# Mutating a minibinder against an isochorismatase-like protein

The target was an isochorismatase-like domain-containing protein from Peptoniphilaceae.

Target sequence: MDISKSALILIDLQNGVTAVELNPHKAIQIIEKANHLINKFREENGFIVFVRTAFIDNKDILPADKKLRSLSDVKESFDQIDNRLSIRQNDYIVTKRGFSAFFGTDLDLELRRHGIENLVFAGVSTHIGIDTSAKDGYQLNYNIYFIEDAISAPKEKQHEFIVKEIFPLYGKVIKTEDLILD

Starting binder: NPFLVLWGEGLEHLEEKIAGLSGDKKAEAQRLYDQAKAKFDVMDAKGYGVTPEETYAFLAKLMQAQKAAN

Co-folded model of the target and the binder:
């Protein structure tokens, strides 16, 4: 896989999601693996996409979008990217309002603008945000990769079924180490 | 609302985990779960329109219940 033609798609690694107990891979483990992937993509000029879900009418915003409140005054927002994640100020953030990172967003346009051919998924949850977004990417003719040890769900059986039986139908299931050591 | 789906599944998993506990640990986890579930049911009935304050109150209780069940 050519990382310079690849996008790392980090689904919903935000406070309201990482507060939920995840199985089999815990939130801290996913964040640690995501940070290794981020470093690899930065080193090899890959494209990094941070995806978050937000509600229109709950007044939650990203800290960088609201000048009236400093980051030191803002209580943790459930739709804010988890601050353990290695996000930078000018990184590309996609705000989704549904299950798919593509639905109602400019993600496909930005991926095309960056010459992306491969989508590399990590984040939450295996059977919802990951699966739905990846199926949209597949239908848009991207090559799909799943970092299964950086993906998780509230219920282990949901994760195991999707990773073993569904993801292989339309993508490649790999581990963080397989990509980092490549 | 993708958050309500995720949180609902988290509560279902927590309920199953608590069912496998016994003694004082089960009683404490169940008490905290019931409080988190009550907050979730109010938010679930609203759908969109859930405030940040309601969300943080729910998440705090959910995290307490999860810790008690571990």
């Amino acid at each position: 896989m050519d990382i310079s033609k690849s996008a790392l798609i980090l689904i919903d690694l935000q406070n309201g999601v990482t507060a939920v107990e995840l199985n089999p891979h815990k939130a801290i483990q996913i964040i640690e693996k995501a940070n290794h992937l981020i470093n690899k993509f930065r080193e090899e000029n890959g494209f990094i996409v941070f995806v978050r879900t937000a509600f229109i009418d709950n007044k939650d915003i990203l800290p960088a979008d609201k000048k009236l409140r400093s980051l030191s005054d803002v209580k943790e927002s459930f739709d804010q990217i988890d601050n353990r994640l290695s996000i930078r100020q000018n990184d590309y953030i996609v705000t989704k309002r549904g299950f798919s990172a593509f639905f109602g967003t400019d993600l496909d346009l930005e991926l095309r603008r960056h010459g992306i051919e491969n989508l590399v998924f990590a984040g939450v949850s295996t059977h919802i945000g990951i699966d739905t977004s990846a199926k949209d990417g597949y239908q848009l003719n991207y090559n799909i990769y799943f970092i299964e040890d950086a993906i998780s769900a509230p219920k282990e059986k949901q994760h195991e079924f999707i990773v073993k039986e569904i993801f292989p139908l339309y993508g490649k299931v790999i581990k963080t180490e397989d990509l980092i050591l490549d | 609302n993708p958050f309500l789906v995720l949180w609902g599944e988290g509560l279902e998993h927590l309920e199953e985990k608590i069912a496998g506990l016994s003694g004082d640990k089960k009683a404490e986890a169940q008490r905290l779960y019931d409080q988190a579930k009550a907050k979730f049911d109010v938010m679930d009935a609203k759908g969109y329109g859930v405030t940040p304050e309601e969300t943080y109150a729910f998440l705090a209780k959910l995290m307490q219940a999860q810790k008690a069940a571990n």

All structures and binding effects here were predicted by computation, and none should be taken as an experimental finding.

## 1. Y56L+L62F

The binder bearing Y56L+L62F was predicted to fall far short of the parent sequence, here the starting design. In helix 3, Y56 had lain against target E76 and S77 and hydrogen-bonded to their backbone. Leucine cannot make those bonds and hardly reached the target. F62 made fuller contact with target V20, but binder Q66 lost its packing against target E21.

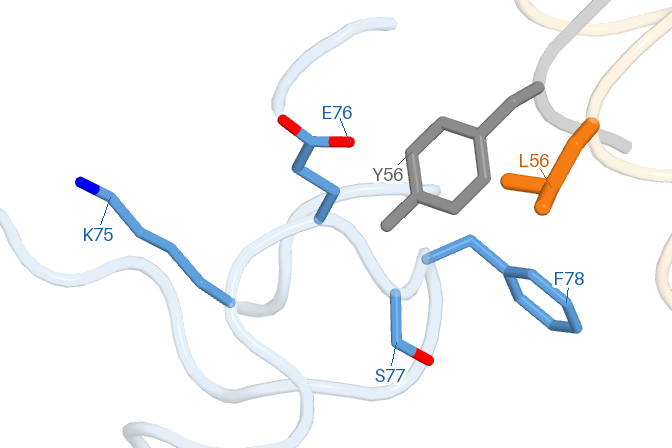
Y56L near target E76, S77 and F78, with the old side chain gray, the new one orange and target residues blue. The close-ups each come from a single predicted structure, whose polar contacts are dashed; the text goes by what most predictions agree on, which may be fewer bonds.

## 2. T55V+Y56E

The T55V+Y56E variant's predicted binding surpassed the parent's, and both mutations were carried forward. V55 rested on target F78 as threonine had, while E56 traded tyrosine's contacts for a hydrogen bond to the F78 backbone. Either that bond or valine's nonpolar surface against the ring could have helped.

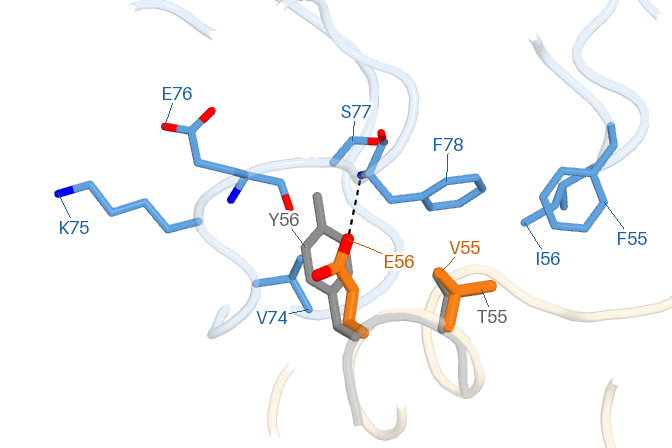
T55V+Y56E beside target F55, E76, S77 and F78.

## 3. Y48S+L59D

Against the parent sequence, Y48S+L59D was computed to be far worse, with no reliable bound arrangement. Loop residue Y48 had touched target F55 and bonded to the backbone of target R97, while L59 in helix 3 had grazed target G16, A19 and F78. A charge in that nonpolar neighborhood may have been costly, though L59D was never tested alone.

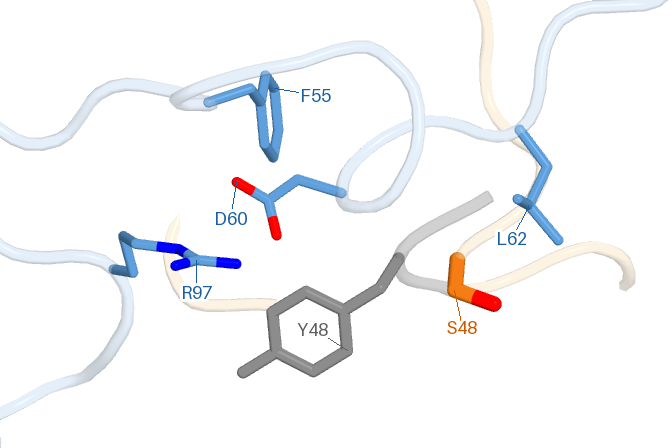
Y48S near target F55 and R97.

## 4. W7Y+Y48E

The binder bearing W7Y+Y48E was predicted to outperform the parent sequence and replaced it. In helix 1, Y7 kept tryptophan's hydrogen bond to the target G16 backbone but leaned on target V20 instead of F78. E48 gave up tyrosine's contacts without finding a steady partner. Binder H13, P52 and V55 gained packing against target E21, F78 and F55, respectively, which may have outweighed that loss.

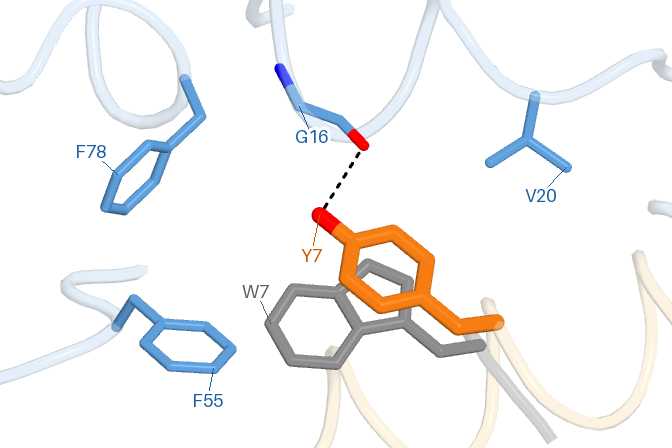
W7Y among target G16, V20, F55 and F78.

## 5. E9Y

The E9Y variant's modelled binding fell below the parent's. From helix 1, E9 had hydrogen-bonded to target H127 and Q158 and touched P154. Tyrosine lay against all three, plus target I128, but made neither bond. The polar contacts apparently mattered more than the added packing, even with a new salt bridge from binder E16 to target K155.

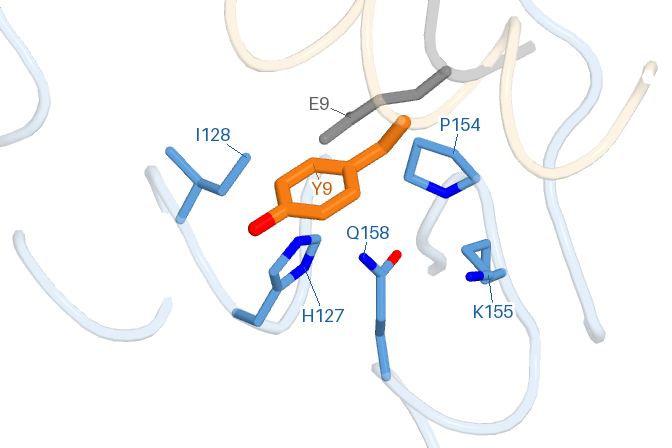
E9Y beside target H127, I128, P154 and Q158.

## 6. Q66M

Relative to the parent sequence, Q66M was predicted to be far worse. Q66 in helix 3 had bonded to the backbone of target A19 and E21 while nestling against V20 and E21. Methionine only brushed that stretch, and a new contact between binder L4 and target F55 did not compensate. The glutamine amide probably anchored this end of the helix.

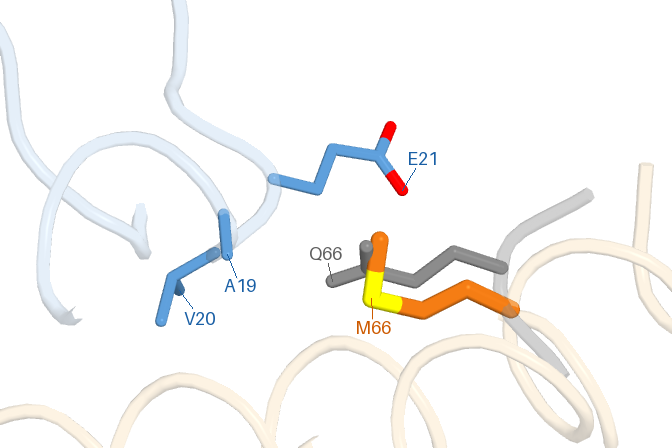
Q66M beside target A19, V20 and E21.

## 7. E9Q+K17R

The binder bearing E9Q+K17R was predicted to underperform the parent sequence. Q9 kept its contacts with target H127 and P154 but lost the bond to Q158. R17, also in helix 1, preserved lysine's salt bridge to target E21 and added packing there. Binder H13 and Q66 lost packing against target E21 and V20, respectively, so even these conservative swaps seemed to disturb other contacts.

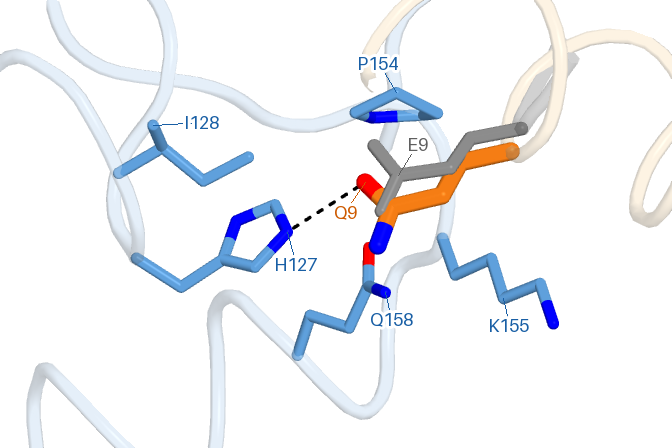
E9Q near target H127, P154 and Q158.

## 8. P2A+E9K

The P2A+E9K variant's computed binding trailed the parent's by a wide margin, and the binder could not be placed with confidence. P2, at the start of helix 1, had fitted against target T53, G98 and F99. Alanine offers less surface there, and lysine reversed the charge facing target H127 and Q158. Either could have been responsible.

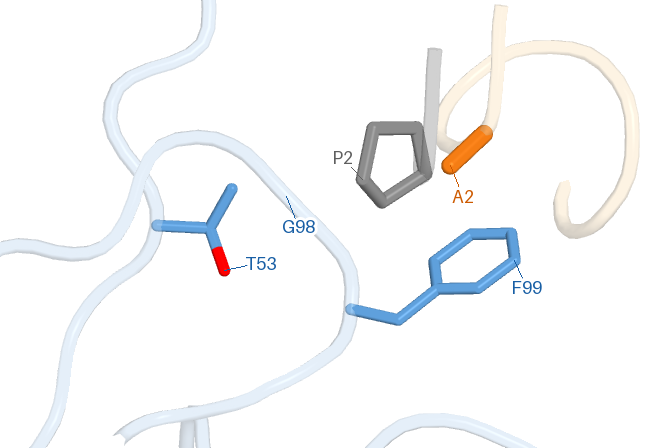
P2A, laid onto the earlier design's pose, beside target T53, G98 and F99.

## 9. H13Q

Compared with the parent sequence, H13Q came out about equivalent in the prediction and was not kept. In helix 1, histidine had bonded to target N23 and touched E21, whereas glutamine settled against target P154. The new contact may have offset the lost ones.

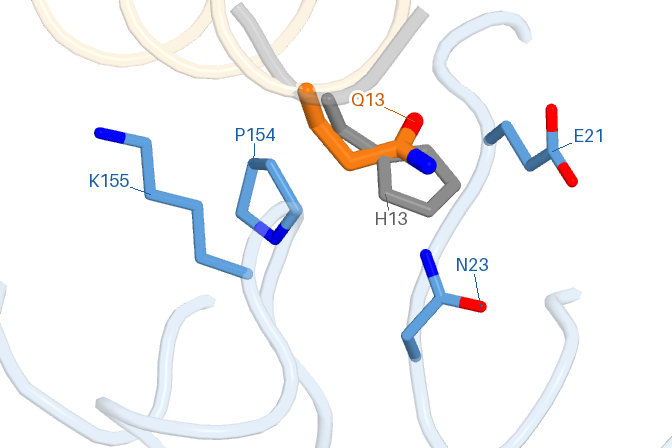
H13Q among target E21, N23 and P154.

## 10. E9R+G10A

The binder bearing E9R+G10A was predicted to do far worse than the parent sequence, and no dependable complex emerged. Arginine put a long, positive side chain where E9 had bonded to target H127 and Q158. G10 had lightly touched target V20 and P154, so an added methyl might also have crowded the interface.

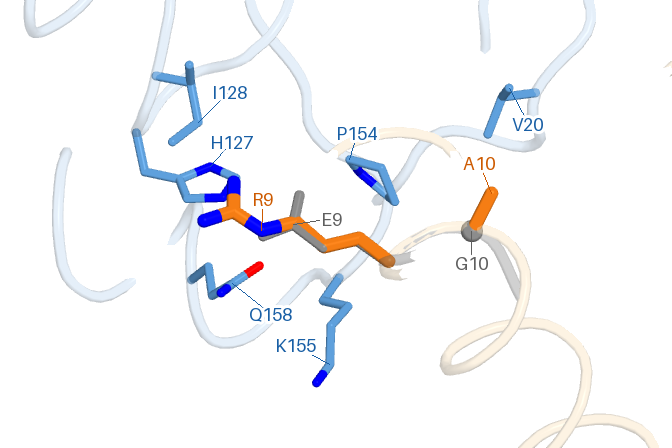
E9R+G10A, superimposed on the earlier design's pose, near target V20, H127, P154 and Q158.

## 11. H13Y+K17R

The H13Y+K17R variant's predicted binding was weaker than the parent's. Y13 lay against target E21 and N23 but lacked histidine's hydrogen bond, while R17 kept the salt bridge to target E21. Binder P52 and Q66 lost packing against target F78 and V20, respectively. Both variants containing K17R lost that Q66 contact, which cast suspicion on arginine without isolating it.

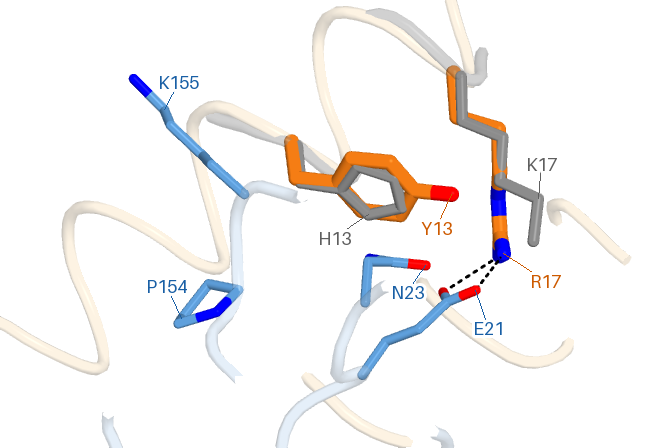
H13Y+K17R beside target E21 and N23.

## 12. V50A

Set against the parent sequence, V50A was computed to be better and became the new parent. Valine in this loop had pressed against target F55, whereas alanine only skimmed target F55 and I56. Binder H13 also lost its packing against target E21. These contacts did not explain the gain.

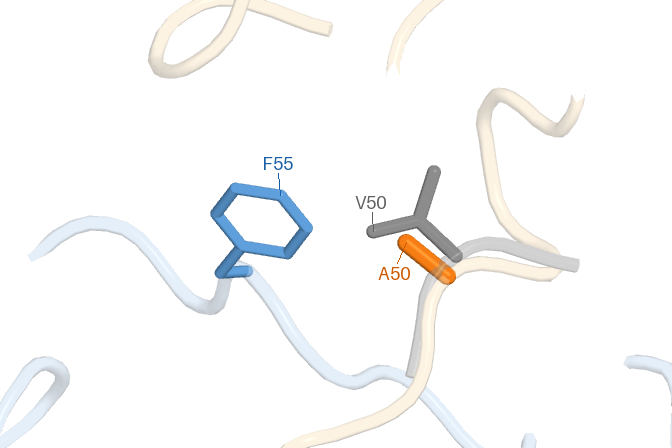
V50A beside target F55.

## 13. P2D+Y7D

The binder bearing P2D+Y7D was predicted to underperform the parent sequence severely, with no trustworthy placement. The mutations removed the proline lying against target T53, G98 and F99 and the tyrosine contacting target G16, V20 and F55. Burying carboxylates on these largely nonpolar surfaces was probably unfavorable.

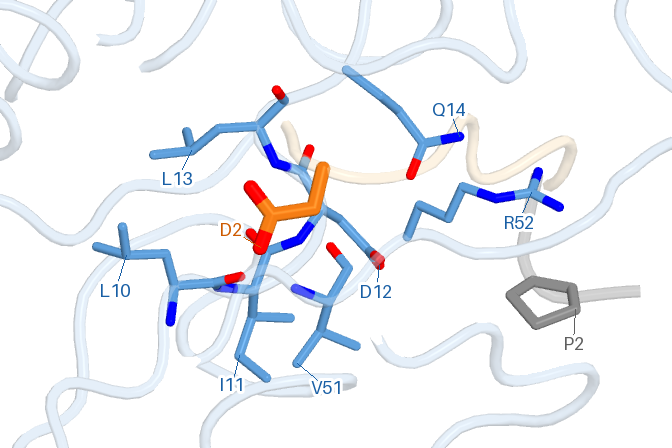
P2D, overlaid on the earlier design's pose, with target residues including D12, Q14 and R52.

## 14. L62W

The L62W variant's modelled binding fell far below the parent's, and its position on the target was uncertain. L62 had rested against target V20 in the parent, and tryptophan was plausibly too bulky for that space. This fitted the poor result of the earlier pair containing L62F.

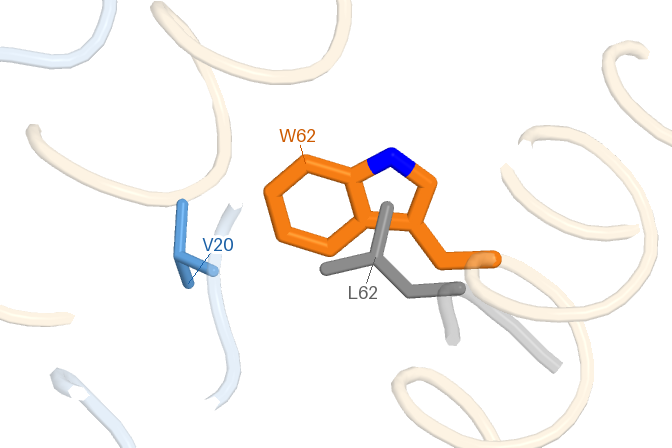
L62W beside target V20.

## 15. V5Y+A50L

Versus the parent sequence, V5Y+A50L was predicted to be worse. Y5 in helix 1 met target F99 as valine had, and L50 restored packing against target F55. Binder F3 gained contact with target F78 and binder E56 bonded to its backbone, but a salt bridge that binder E48 had by then formed with target K59 disappeared. Together with V50A, this suggested that position 50 favored a small residue, though Y5 may have contributed.

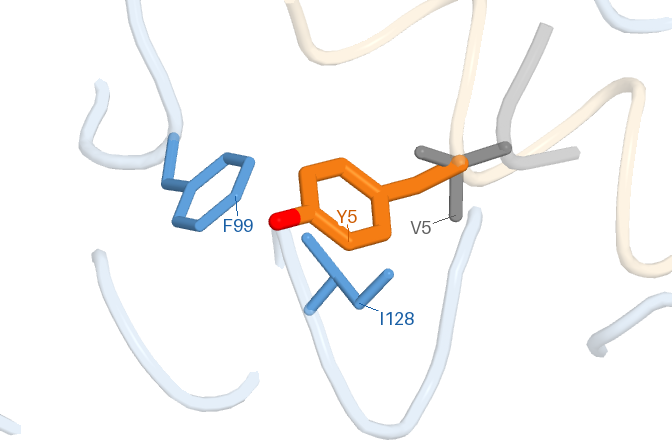
V5Y beside target F99 and I128.

## The best design and what the target wanted

The best design was variant 12, carrying W7Y+Y48E+V50A+T55V+Y56E. It was predicted to bind far better than the start, with a confidently modelled interface.

Final binder: NPFLVLYGEGLEHLEEKIAGLSGDKKAEAQRLYDQAKAKFDVMDAKGEGATPEEVEAFLAKLMQAQKAAN

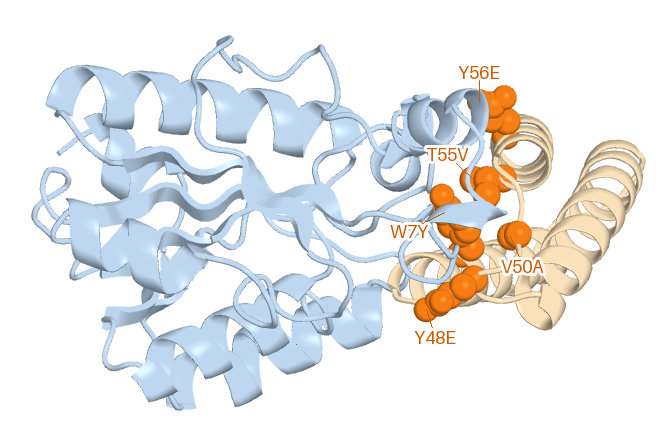
The final complex, with the target pale blue, the binder pale orange and side chains that differ from the start as orange spheres.

The predictions favored a nonpolar center. In helix 1, P2, F3, L4, V5 and L6 covered a target surface including V17, V20, T53, F55, F99 and P154, and Y7 added a ring and a bond to the target G16 backbone. In helix 3, P52 and V55 met target F78, while L62 and M63 met target V20 and A19. Several of these binder positions were never mutated, so only their contacts supported them.

Around that center, the predictions favored polar side chains: glutamate at 9 for target H127, glutamine at 66 for the target A19 and E21 backbone, and histidine or glutamine at 13. Binder E12, K17 and E48 supplied salt bridges to target K155, E21 and K59, respectively. Glutamate at 56 was favored together with V55, although it ended up near the like charge of target E76.

The predictions argued against replacing E9, removing the amide at 66, or adding bulk at 50 or 62. Aspartate at 2, 7 or 59 and arginine at 17 also looked worth avoiding, though that evidence came only from paired mutations.